Designing a nanobody against the ATP synthase epsilon subunit

How can a binder cover a surface where greasy side chains, charges and backbone groups lie side by side, without burying a polar group unpartnered? That is the problem posed by this patch of strands and loops on F0F1 ATP synthase subunit epsilon from Caulobacteraceae. All structures and binding outcomes here are predicted by computation, and none is measured.

Target sequence: MRLLITTPGAIVADHADITAVRAEDETGEFGVLPHHADLVTALSVSVVGWRHQDGRQGYCAVRGGLLTVSDGCEVAVATREAILGDDLGRLETVVKGRLTSEAEEERQARARAEHLRVQAIRQMIGFLRPQASSGGRDRP

Starting nanobody: QVQLQESGGGLVQPGGSLRLSCAASGDTSSIFLVGWYRQSPGKQRELVATITHGGRANHVYSVKGRFTISRENAKNAWYLQMNSLKPEDTGVYYCHALDYNFDSSWGQGTQVTVSS

Co-folded model of the target and the binder:
């Protein structure tokens, strides 16, 4: 399973050997395993976690964003800000303190943020389906 | 540490039903995802269904519409209701829990045999 995490200016994480993903939306935490149904959801200010095939783990604090699951094997996250780390407890503290405060300020200036959200969705669609001529669930 | 115990397996005729149960003990508050896996003779263990703490379920295509995963929060228990069973569903069914650190816990498995 592939996990791709992007911001408007960068690819933050791109892994092709993922066996599990944990994320959070308004309804709570959820997990994505191989063969998961297609999904589009808006992430909370939260920590995205994952496990590699060899048992190594990764974590990324995100300031909201969009998560998609395609074809049971492609997980993409588009977010305004992403902070990689290897300590879940530290990243959860960052989420509660820093990213939540910034998300509230951004919400008050929502009109300025709307075009970035559209841009992030377009960027994410581009990474999941880079060419229409390929005709499929291909990933480079 | 989480310990899982499956029950409810057995022998059933094609078209029959079984309900598998998974009971958890230990630090069950650390669980974020529970799944049922099955292993047919000579095959690798394969995912059947998952459910989150909040009740968000996902079923693989081969069992969708026939199997239903569910959770009983008050009892720290999860269930797999299996209807319209086929011989292809024969195998050992395992309960799996994934915690917030992605540590896996597995049950011992329960045998399901679908045969006339």
């Amino acid at each position: 399973m592939r996990l791709l995490i992007t911001t408007p200016g960068a690819i933050v994480a791109d892994h092709a050997d993922i066996t599990a993903v944990r994320a959070e939306d308004e309804t709570g935490e959820f997990g994505v395993l191989p063969h998961h149904a297609d999904l589009v959801t808006a992430l909370s200010v939260s920590v995205v976690g994952w496990r590699h095939q060899d048992g190594r783990q990764g974590y990324c604090a995100v300031r909201g964003g969009l998560l998609t699951v395609s074809d049971g094997c492609e997980v993409a996250v588009a977010t305004r800000e992403a902070i990689l780390g290897d300590d879940l407890g530290r990243l959860e503290t960052v989420v509660k303190g820093r990213l939540t405060s910034e998300a509230e300020e951004e919400r008050q200036a929502r009109a300025r943020a709307e075009h970035l959200r559209v841009q992030a969705i377009r960027q994410m669609i581009g990474f999941l389906r880079p060419q229409a001529s390929s005709g499929g669930r291909d990933r480079p | 540490q989480v310990q899982l115990q499956e029950s409810g397996g057995g022998l059933v005729q094609p078209g029959g039903s079984l309900r598998l149960s998974c009971a958890a003990s230990g630090d069950t508050s650390s669980i974020f995802l529970v799944g049922w896996y099955r292993q047919s003779p000579g095959k690798q263990r394969e995912l059947v269904a998952t459910i989150t703490h909040g009740g968000r379920a996902n079923h693989v295509y081969s069992v969708k519409g026939r199997f239903t995963i569910s959770r009983e929060n008050a009892k720290n228990a999860w269930y797999l209701q299996m209807n319209s069973l086929k011989p292809e569903d024969t195998g050992v069914y395992y309960c799996h829990a994934l915690d917030y650190n992605f540590d896996s816990s597995w049950g011992q498995g329960t045998q399901v045999t679908v045969s006339s």

Numbering runs sequentially along each chain, without an antibody scheme. Mutations are always in the binder, mostly in its binding loops, CDR1 to CDR3. Each candidate is built on and compared with the current lead, initially the starting nanobody.

Candidate 1. Problem: What follows when p.Phe32Tyr adds a hydroxyl in CDR1? Solution: The modelled interface deteriorates. Binder Phe32 lies against target Arg22, Phe30 and Gly31, whereas the tyrosine variant has no reliable placement. A longer, polar tip may fit this spot poorly. The mutation is dropped.

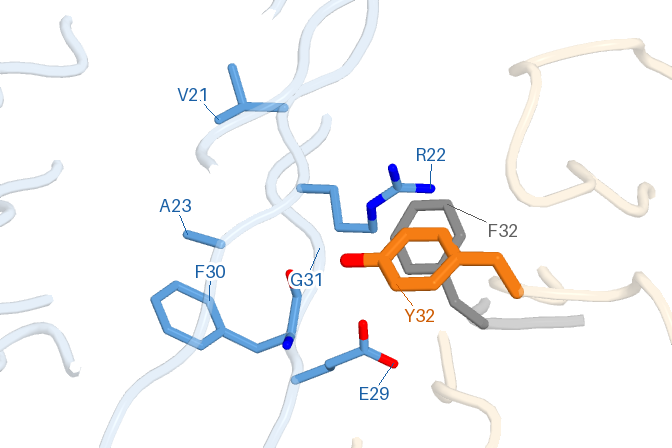
Close-up of p.Phe32Tyr near target Arg22, Phe30 and Gly31, with the old side chain gray, the new one orange and target residues blue. The close-ups each come from a single predicted structure, whose polar contacts are dashed; the text counts only contacts that most of the models share.

Candidate 2. Problem: How does p.Leu33Val + p.Thr50Val + p.Arg56Pro + p.Tyr100Leu, spanning all three loops, fare? Solution: It is a large predicted loss and is discarded. In the current lead, binder Leu33 and Thr50 touch target Leu33, binder Arg56 forms a salt bridge with target Asp25, and binder Tyr100 hydrogen-bonds to target Arg22 and Glu29. No dependable complex emerges for the variant. Proline cannot make that salt bridge, but no single mutation can be blamed.

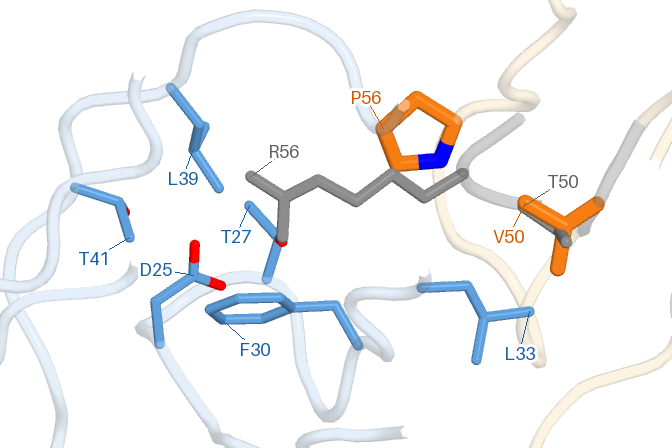
Mutations p.Arg56Pro and p.Thr50Val, overlaid on the earlier pose, near target Asp25, Phe30 and Leu33.

Candidate 3. Problem: What does a negative charge in CDR3, p.Ser104Asp, do? Solution: It is predicted to strengthen binding greatly. Serine only grazes target Arg51, while aspartate forms a salt bridge with it. Pairing these opposite charges probably explains the gain. This becomes the current lead.

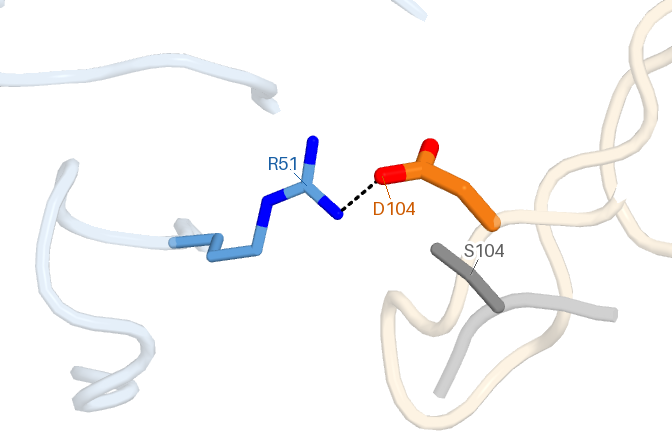
Close-up of p.Ser104Asp with target Arg51.

Candidate 4. Problem: Does removing a methyl group in CDR2, p.Thr52Ser, matter? Solution: The modelled interaction gets stronger. Serine keeps the contact with target Phe30 and adds a hydrogen bond to the target Gly31 backbone, perhaps because its hydroxyl turns more freely. Binder Asn58 gains a hydrogen bond to the target Ala37 backbone and binder Tyr100 settles against target Glu29, though binder Arg56 loses its bond to target Thr27. Ser52 is carried forward.

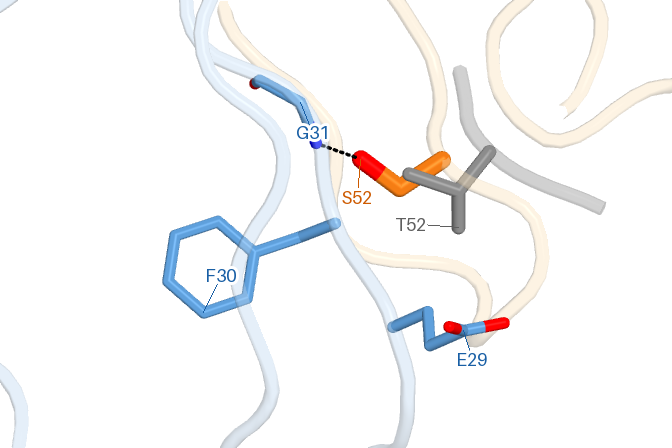
Close-up of p.Thr52Ser with target Glu29, Phe30 and Gly31.

Candidate 5. Problem: What comes of p.Phe32Leu + p.Leu33Phe + p.Asn58Ile + p.Asp104Gln, across the three loops? Solution: The set is computed to be highly unfavorable and is not kept. The variant's position on the target is uncertain. Isoleucine lacks the amide that can bond to target Ala37, glutamine lacks the charge that pairs with target Arg51, and the CDR1 side chains facing target Gly31 change shape. Their separate effects are unknown.

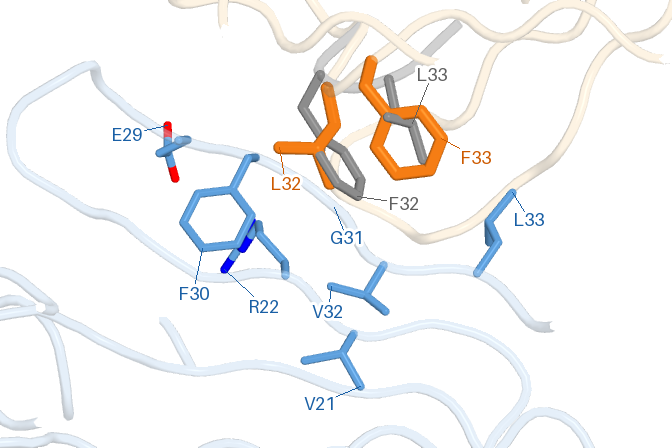
Mutations p.Phe32Leu and p.Leu33Phe near target Arg22, Phe30, Gly31 and Leu33.

Candidate 6. Problem: How does p.Phe32Leu + p.Val34Ile + p.Asp99Thr + p.Tyr100Phe, in CDR1 and CDR3, compare? Solution: The modelled interface improves. Binder Leu32 retains the contacts with target Arg22, Phe30 and Gly31 and adds Glu29. Binder Phe100 loses the hydrogen bond to Glu29 but still rests on Glu29 and Arg22, keeping its backbone bond to the latter. Neither binder Ile34 nor Thr99 steadily touches the target, while binder Arg56 now contacts target Leu39 and hydrogen-bonds to Thr41. Credit cannot be divided, and all four mutations enter the current lead.

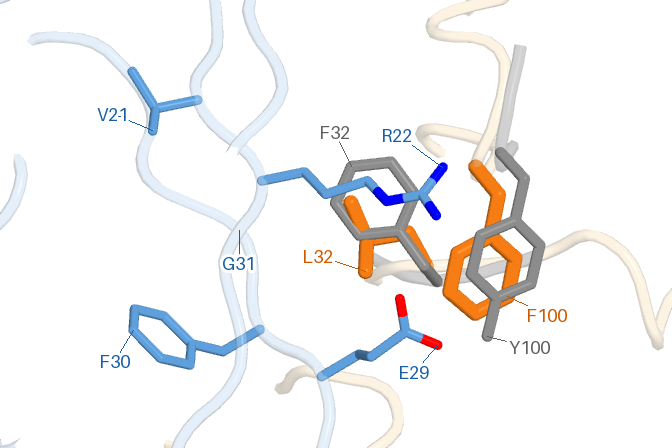
Mutations p.Phe32Leu and p.Tyr100Phe near target Arg22, Glu29, Phe30 and Gly31.

Candidate 7. Problem: What happens with p.Ser52Ala in CDR2? Solution: This is predicted to weaken binding. Alanine still touches target Phe30 but cannot hydrogen-bond to target Gly31, and binder Leu32 also loses contact with that glycine. Binder Asn58 gains a contact with target Ala37, apparently too little to compensate. Serine stays, its small size and hydroxyl both seeming useful.

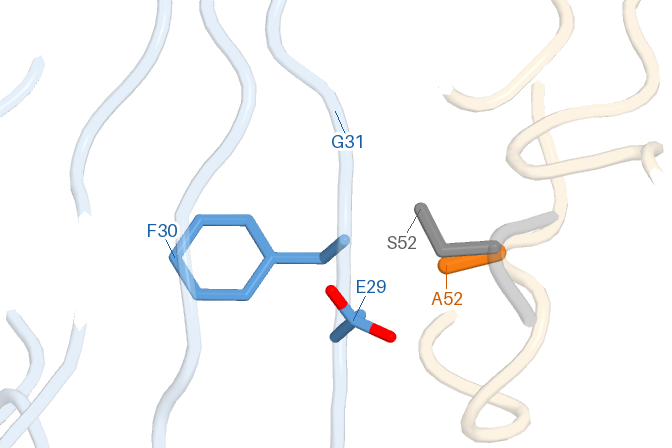
Close-up of p.Ser52Ala with target Glu29, Phe30 and Gly31.

Candidate 8. Problem: What is the effect of lengthening a CDR3 amide with p.Asn101Gln? Solution: Predicted binding is essentially unchanged. Either residue bonds to target Gln57 through its own backbone, which may be why side-chain length matters little. Binder Phe102 picks up a contact with target Tyr59 without evident benefit. Asn101 is retained.

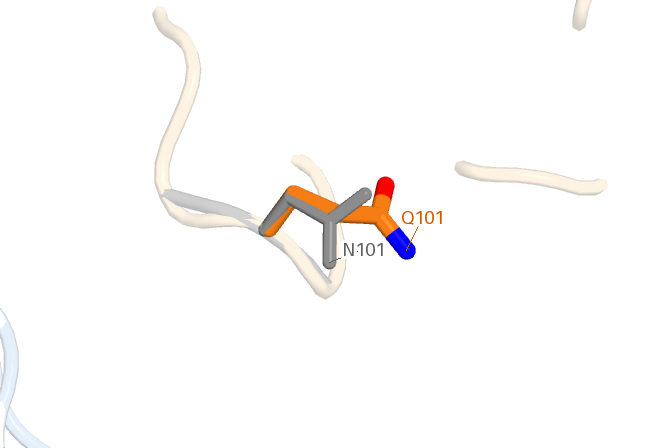
Close-up of p.Asn101Gln, with no target residue near enough to be drawn.

Candidate 9. Problem: How does an isomer swap in CDR3, p.Leu98Ile, turn out? Solution: It is a predicted loss. Leucine just brushes target Ala20, Leu33 and Arg51, while isoleucine sits more firmly against target Leu33. The contacts do not explain the result, though branching nearer the backbone might disturb the loop. Leucine remains.

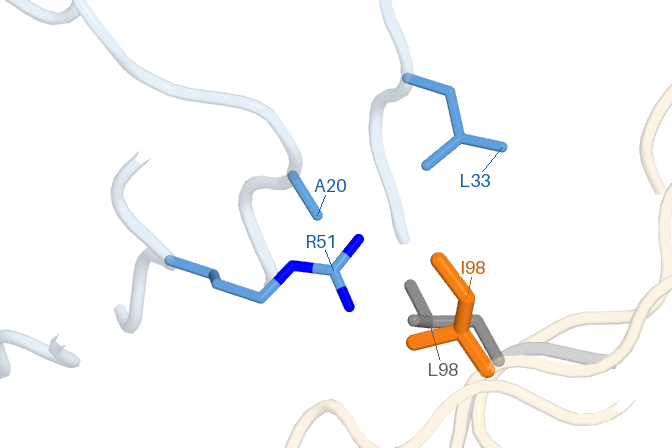
Close-up of p.Leu98Ile with target Ala20, Leu33 and Arg51.

Candidate 10. Problem: What does p.Phe102Lys do in CDR3? Solution: The modelled interaction gets much weaker. Binder Phe102 nestles among target Ala20, Arg22, Gly49, Trp50, Arg51 and Gln57, and its backbone bonds to Arg51. With lysine, no binding arrangement is well supported. Losing the broad ring and bringing positive charge near the arginines probably both hurt. The mutation is set aside.

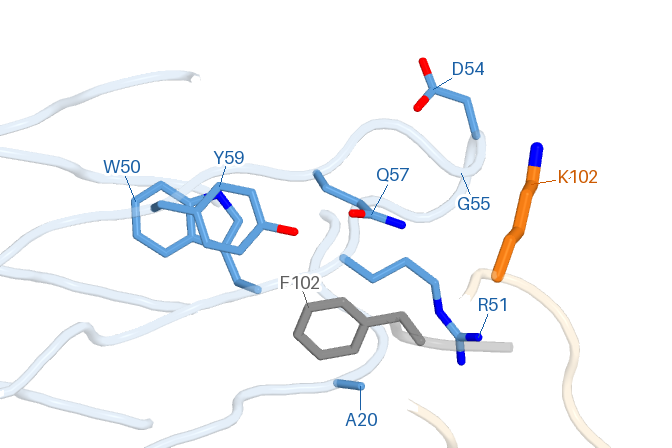
Mutation p.Phe102Lys, overlaid on the earlier pose, near target Ala20, Trp50, Arg51 and Gln57.

Candidate 11. Problem: What results from placing a positive charge in CDR3 with p.Leu98Arg? Solution: The modelled interface deteriorates sharply. Leucine's light contacts give way to a complex that cannot be placed reliably. Arginine may be too long for this space and may be repelled by target Arg51. The current lead stands.

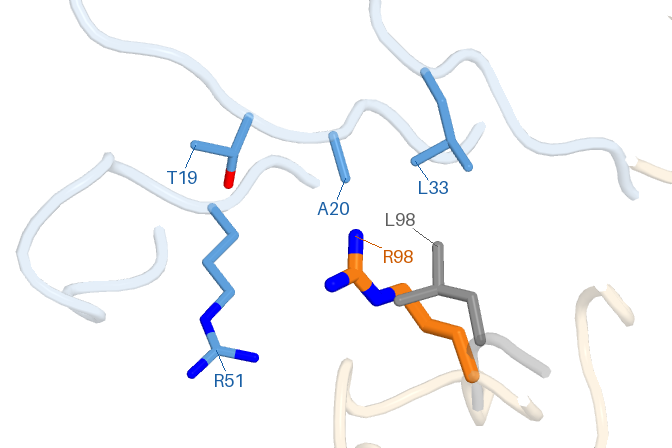
Close-up of p.Leu98Arg with target Thr19, Ala20, Leu33 and Arg51.

Candidate 12. Problem: How does exchanging a CDR3 ring for an amide, p.Phe100Gln, fare? Solution: The exchange is computed to be unfavorable. Glutamine hydrogen-bonds to target Glu29, but gives up the packing against target Arg22 and Glu29 and the backbone bond to Arg22. A flat ring over these long side chains seems worth more than the new polar contact, so Phe100 stays.

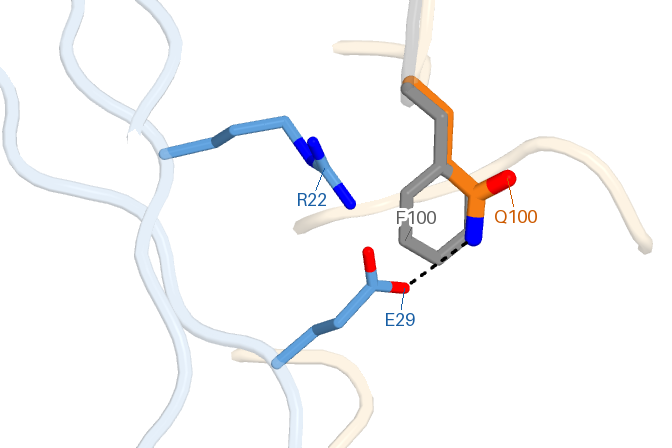
Close-up of p.Phe100Gln with target Arg22 and Glu29.

Candidate 13. Problem: What about an aromatic ring in CDR3, p.Leu98Phe? Solution: A large predicted loss follows. Leucine lightly touches target Ala20, Leu33 and Arg51, but the phenylalanine variant finds no convincing fit. Together with isoleucine and arginine, this suggests that the position demands a particular size and shape. Leucine is kept.

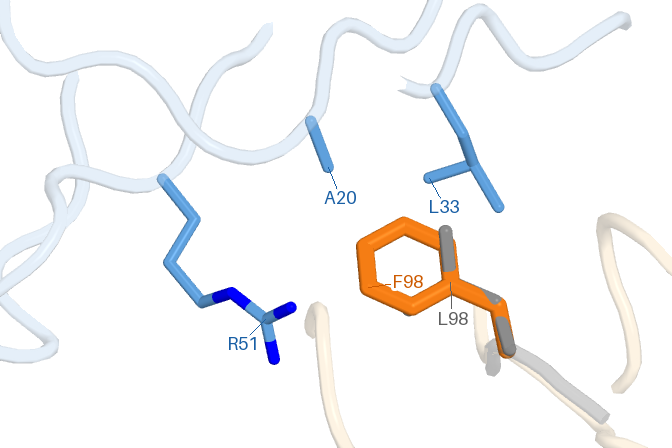
Close-up of p.Leu98Phe with target Ala20, Leu33 and Arg51.

Candidate 14. Problem: What does a polar side chain in CDR1, p.Leu33Gln, bring? Solution: It is predicted to weaken binding. Glutamine still touches target Gly31 and now bonds to its backbone, but loses the nonpolar contact with target Leu33. Binder Leu32 and Ser52 both let go of that glycine, and the backbone bond between binder Gly54 and target Glu29 disappears. The new bond apparently displaces a better network and is not adopted.

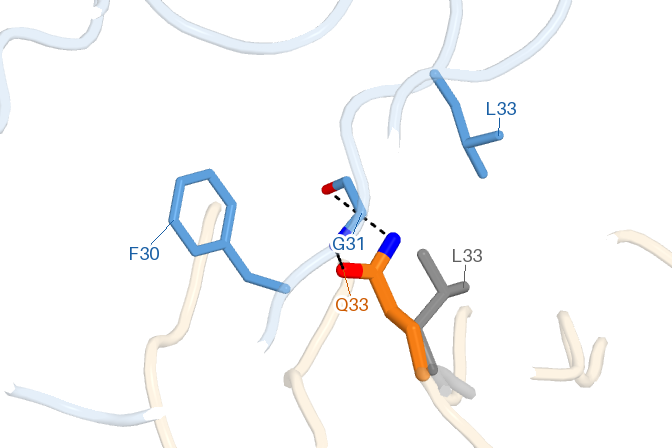
Close-up of p.Leu33Gln with target Phe30, Gly31 and Leu33.

Candidate 15. Problem: What follows from the nonpolar CDR3 substitution p.Phe102Ile? Solution: The modelled interface deteriorates markedly. Isoleucine touches target Arg22, Gly49 and Trp50 and makes backbone bonds to Arg51 and Gln57, but no longer packs against Ala20, Arg51 or Gln57. Binder Leu32, Leu33 and Arg56 also lose contacts with target Gly31, Leu33 and Phe30, respectively. Hydrophobicity alone seems insufficient here, and phenylalanine remains.

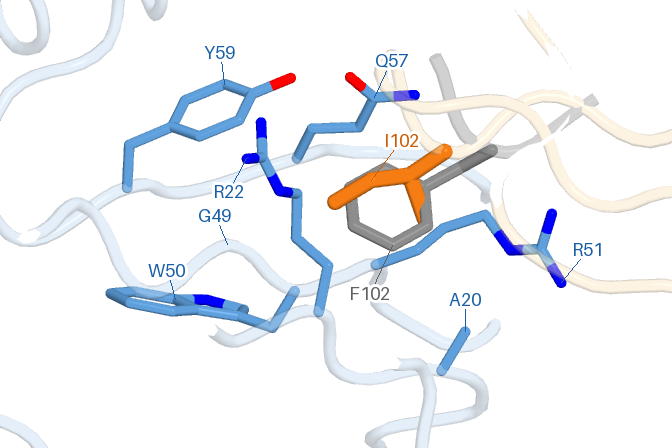
Close-up of p.Phe102Ile with target Ala20, Arg22, Gly49, Trp50, Arg51 and Gln57.

Candidate 16. Problem: How does p.Leu32Lys + p.Ser52Gly + p.Leu98Val + p.Phe102Tyr, involving all three loops, compare? Solution: The modelled interaction gets far weaker, with no trustworthy geometry. Lysine brings positive charge where leucine touches target Arg22, and glycine removes the hydroxyl that bonds to target Gly31. Valine shortens binder residue 98, and tyrosine adds a hydroxyl to the ring beside target Trp50. Any of these could contribute, and none is kept.

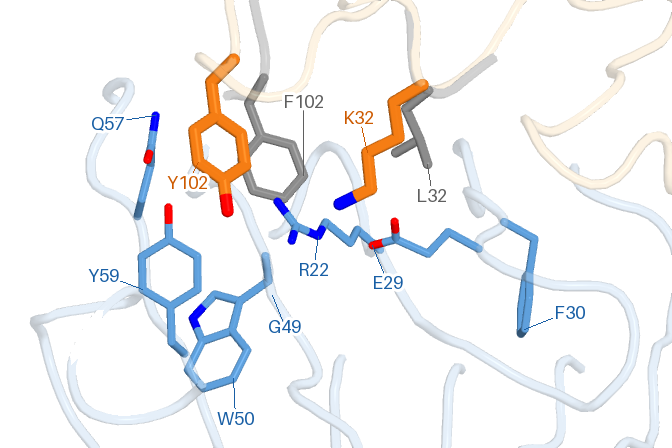
Mutations p.Phe102Tyr and p.Leu32Lys, overlaid on the earlier pose, near target Arg22, Phe30, Trp50 and Gln57.

The best design overall is candidate 6, carrying p.Phe32Leu + p.Val34Ile + p.Thr52Ser + p.Asp99Thr + p.Tyr100Phe + p.Ser104Asp. Its interface is confidently modelled, and it represents a large predicted gain over the start.

Final nanobody: QVQLQESGGGLVQPGGSLRLSCAASGDTSSILLIGWYRQSPGKQRELVATISHGGRANHVYSVKGRFTISRENAKNAWYLQMNSLKPEDTGVYYCHALTFNFDDSWGQGTQVTVSS

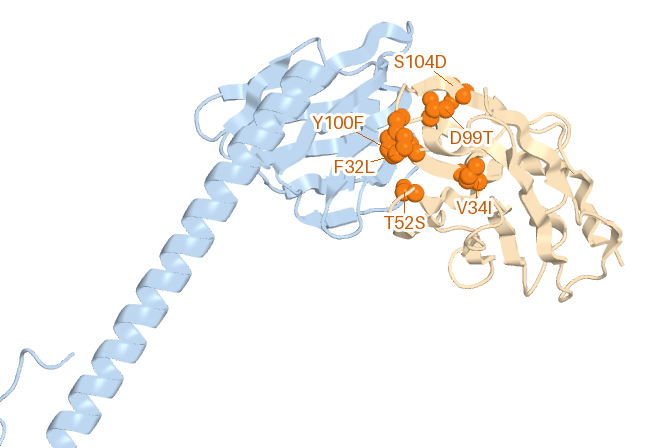
The whole final complex, with the target pale blue, the binder pale orange and side chains that differ from the start as orange spheres.

What does this target want from a binder? In CDR3, the predictions favor phenylalanine at binder position 102 beside target Trp50, a ring at 100 over target Arg22 and Glu29, and aspartate at 104 to pair with target Arg51. They prefer leucine at binder position 98 despite its light contacts, and accept either amide at 101.

Around target Phe30, Gly31 and Leu33, they favor nonpolar residues at binder positions 32 and 33 and a small hydroxyl at 52. Binder Arg56, paired with target Asp25, and binder Asn58, bonded to target Ala37, also carry the modelled interface, although neither is tested alone.

The predictions argue against tyrosine at binder position 32, extra bulk or altered branching at 98, replacing the ring at 102 with lysine or isoleucine, and positive charge near target Arg51. They also disfavor trading established packing for a new hydrogen bond, as glutamine does at binder positions 33 and 100.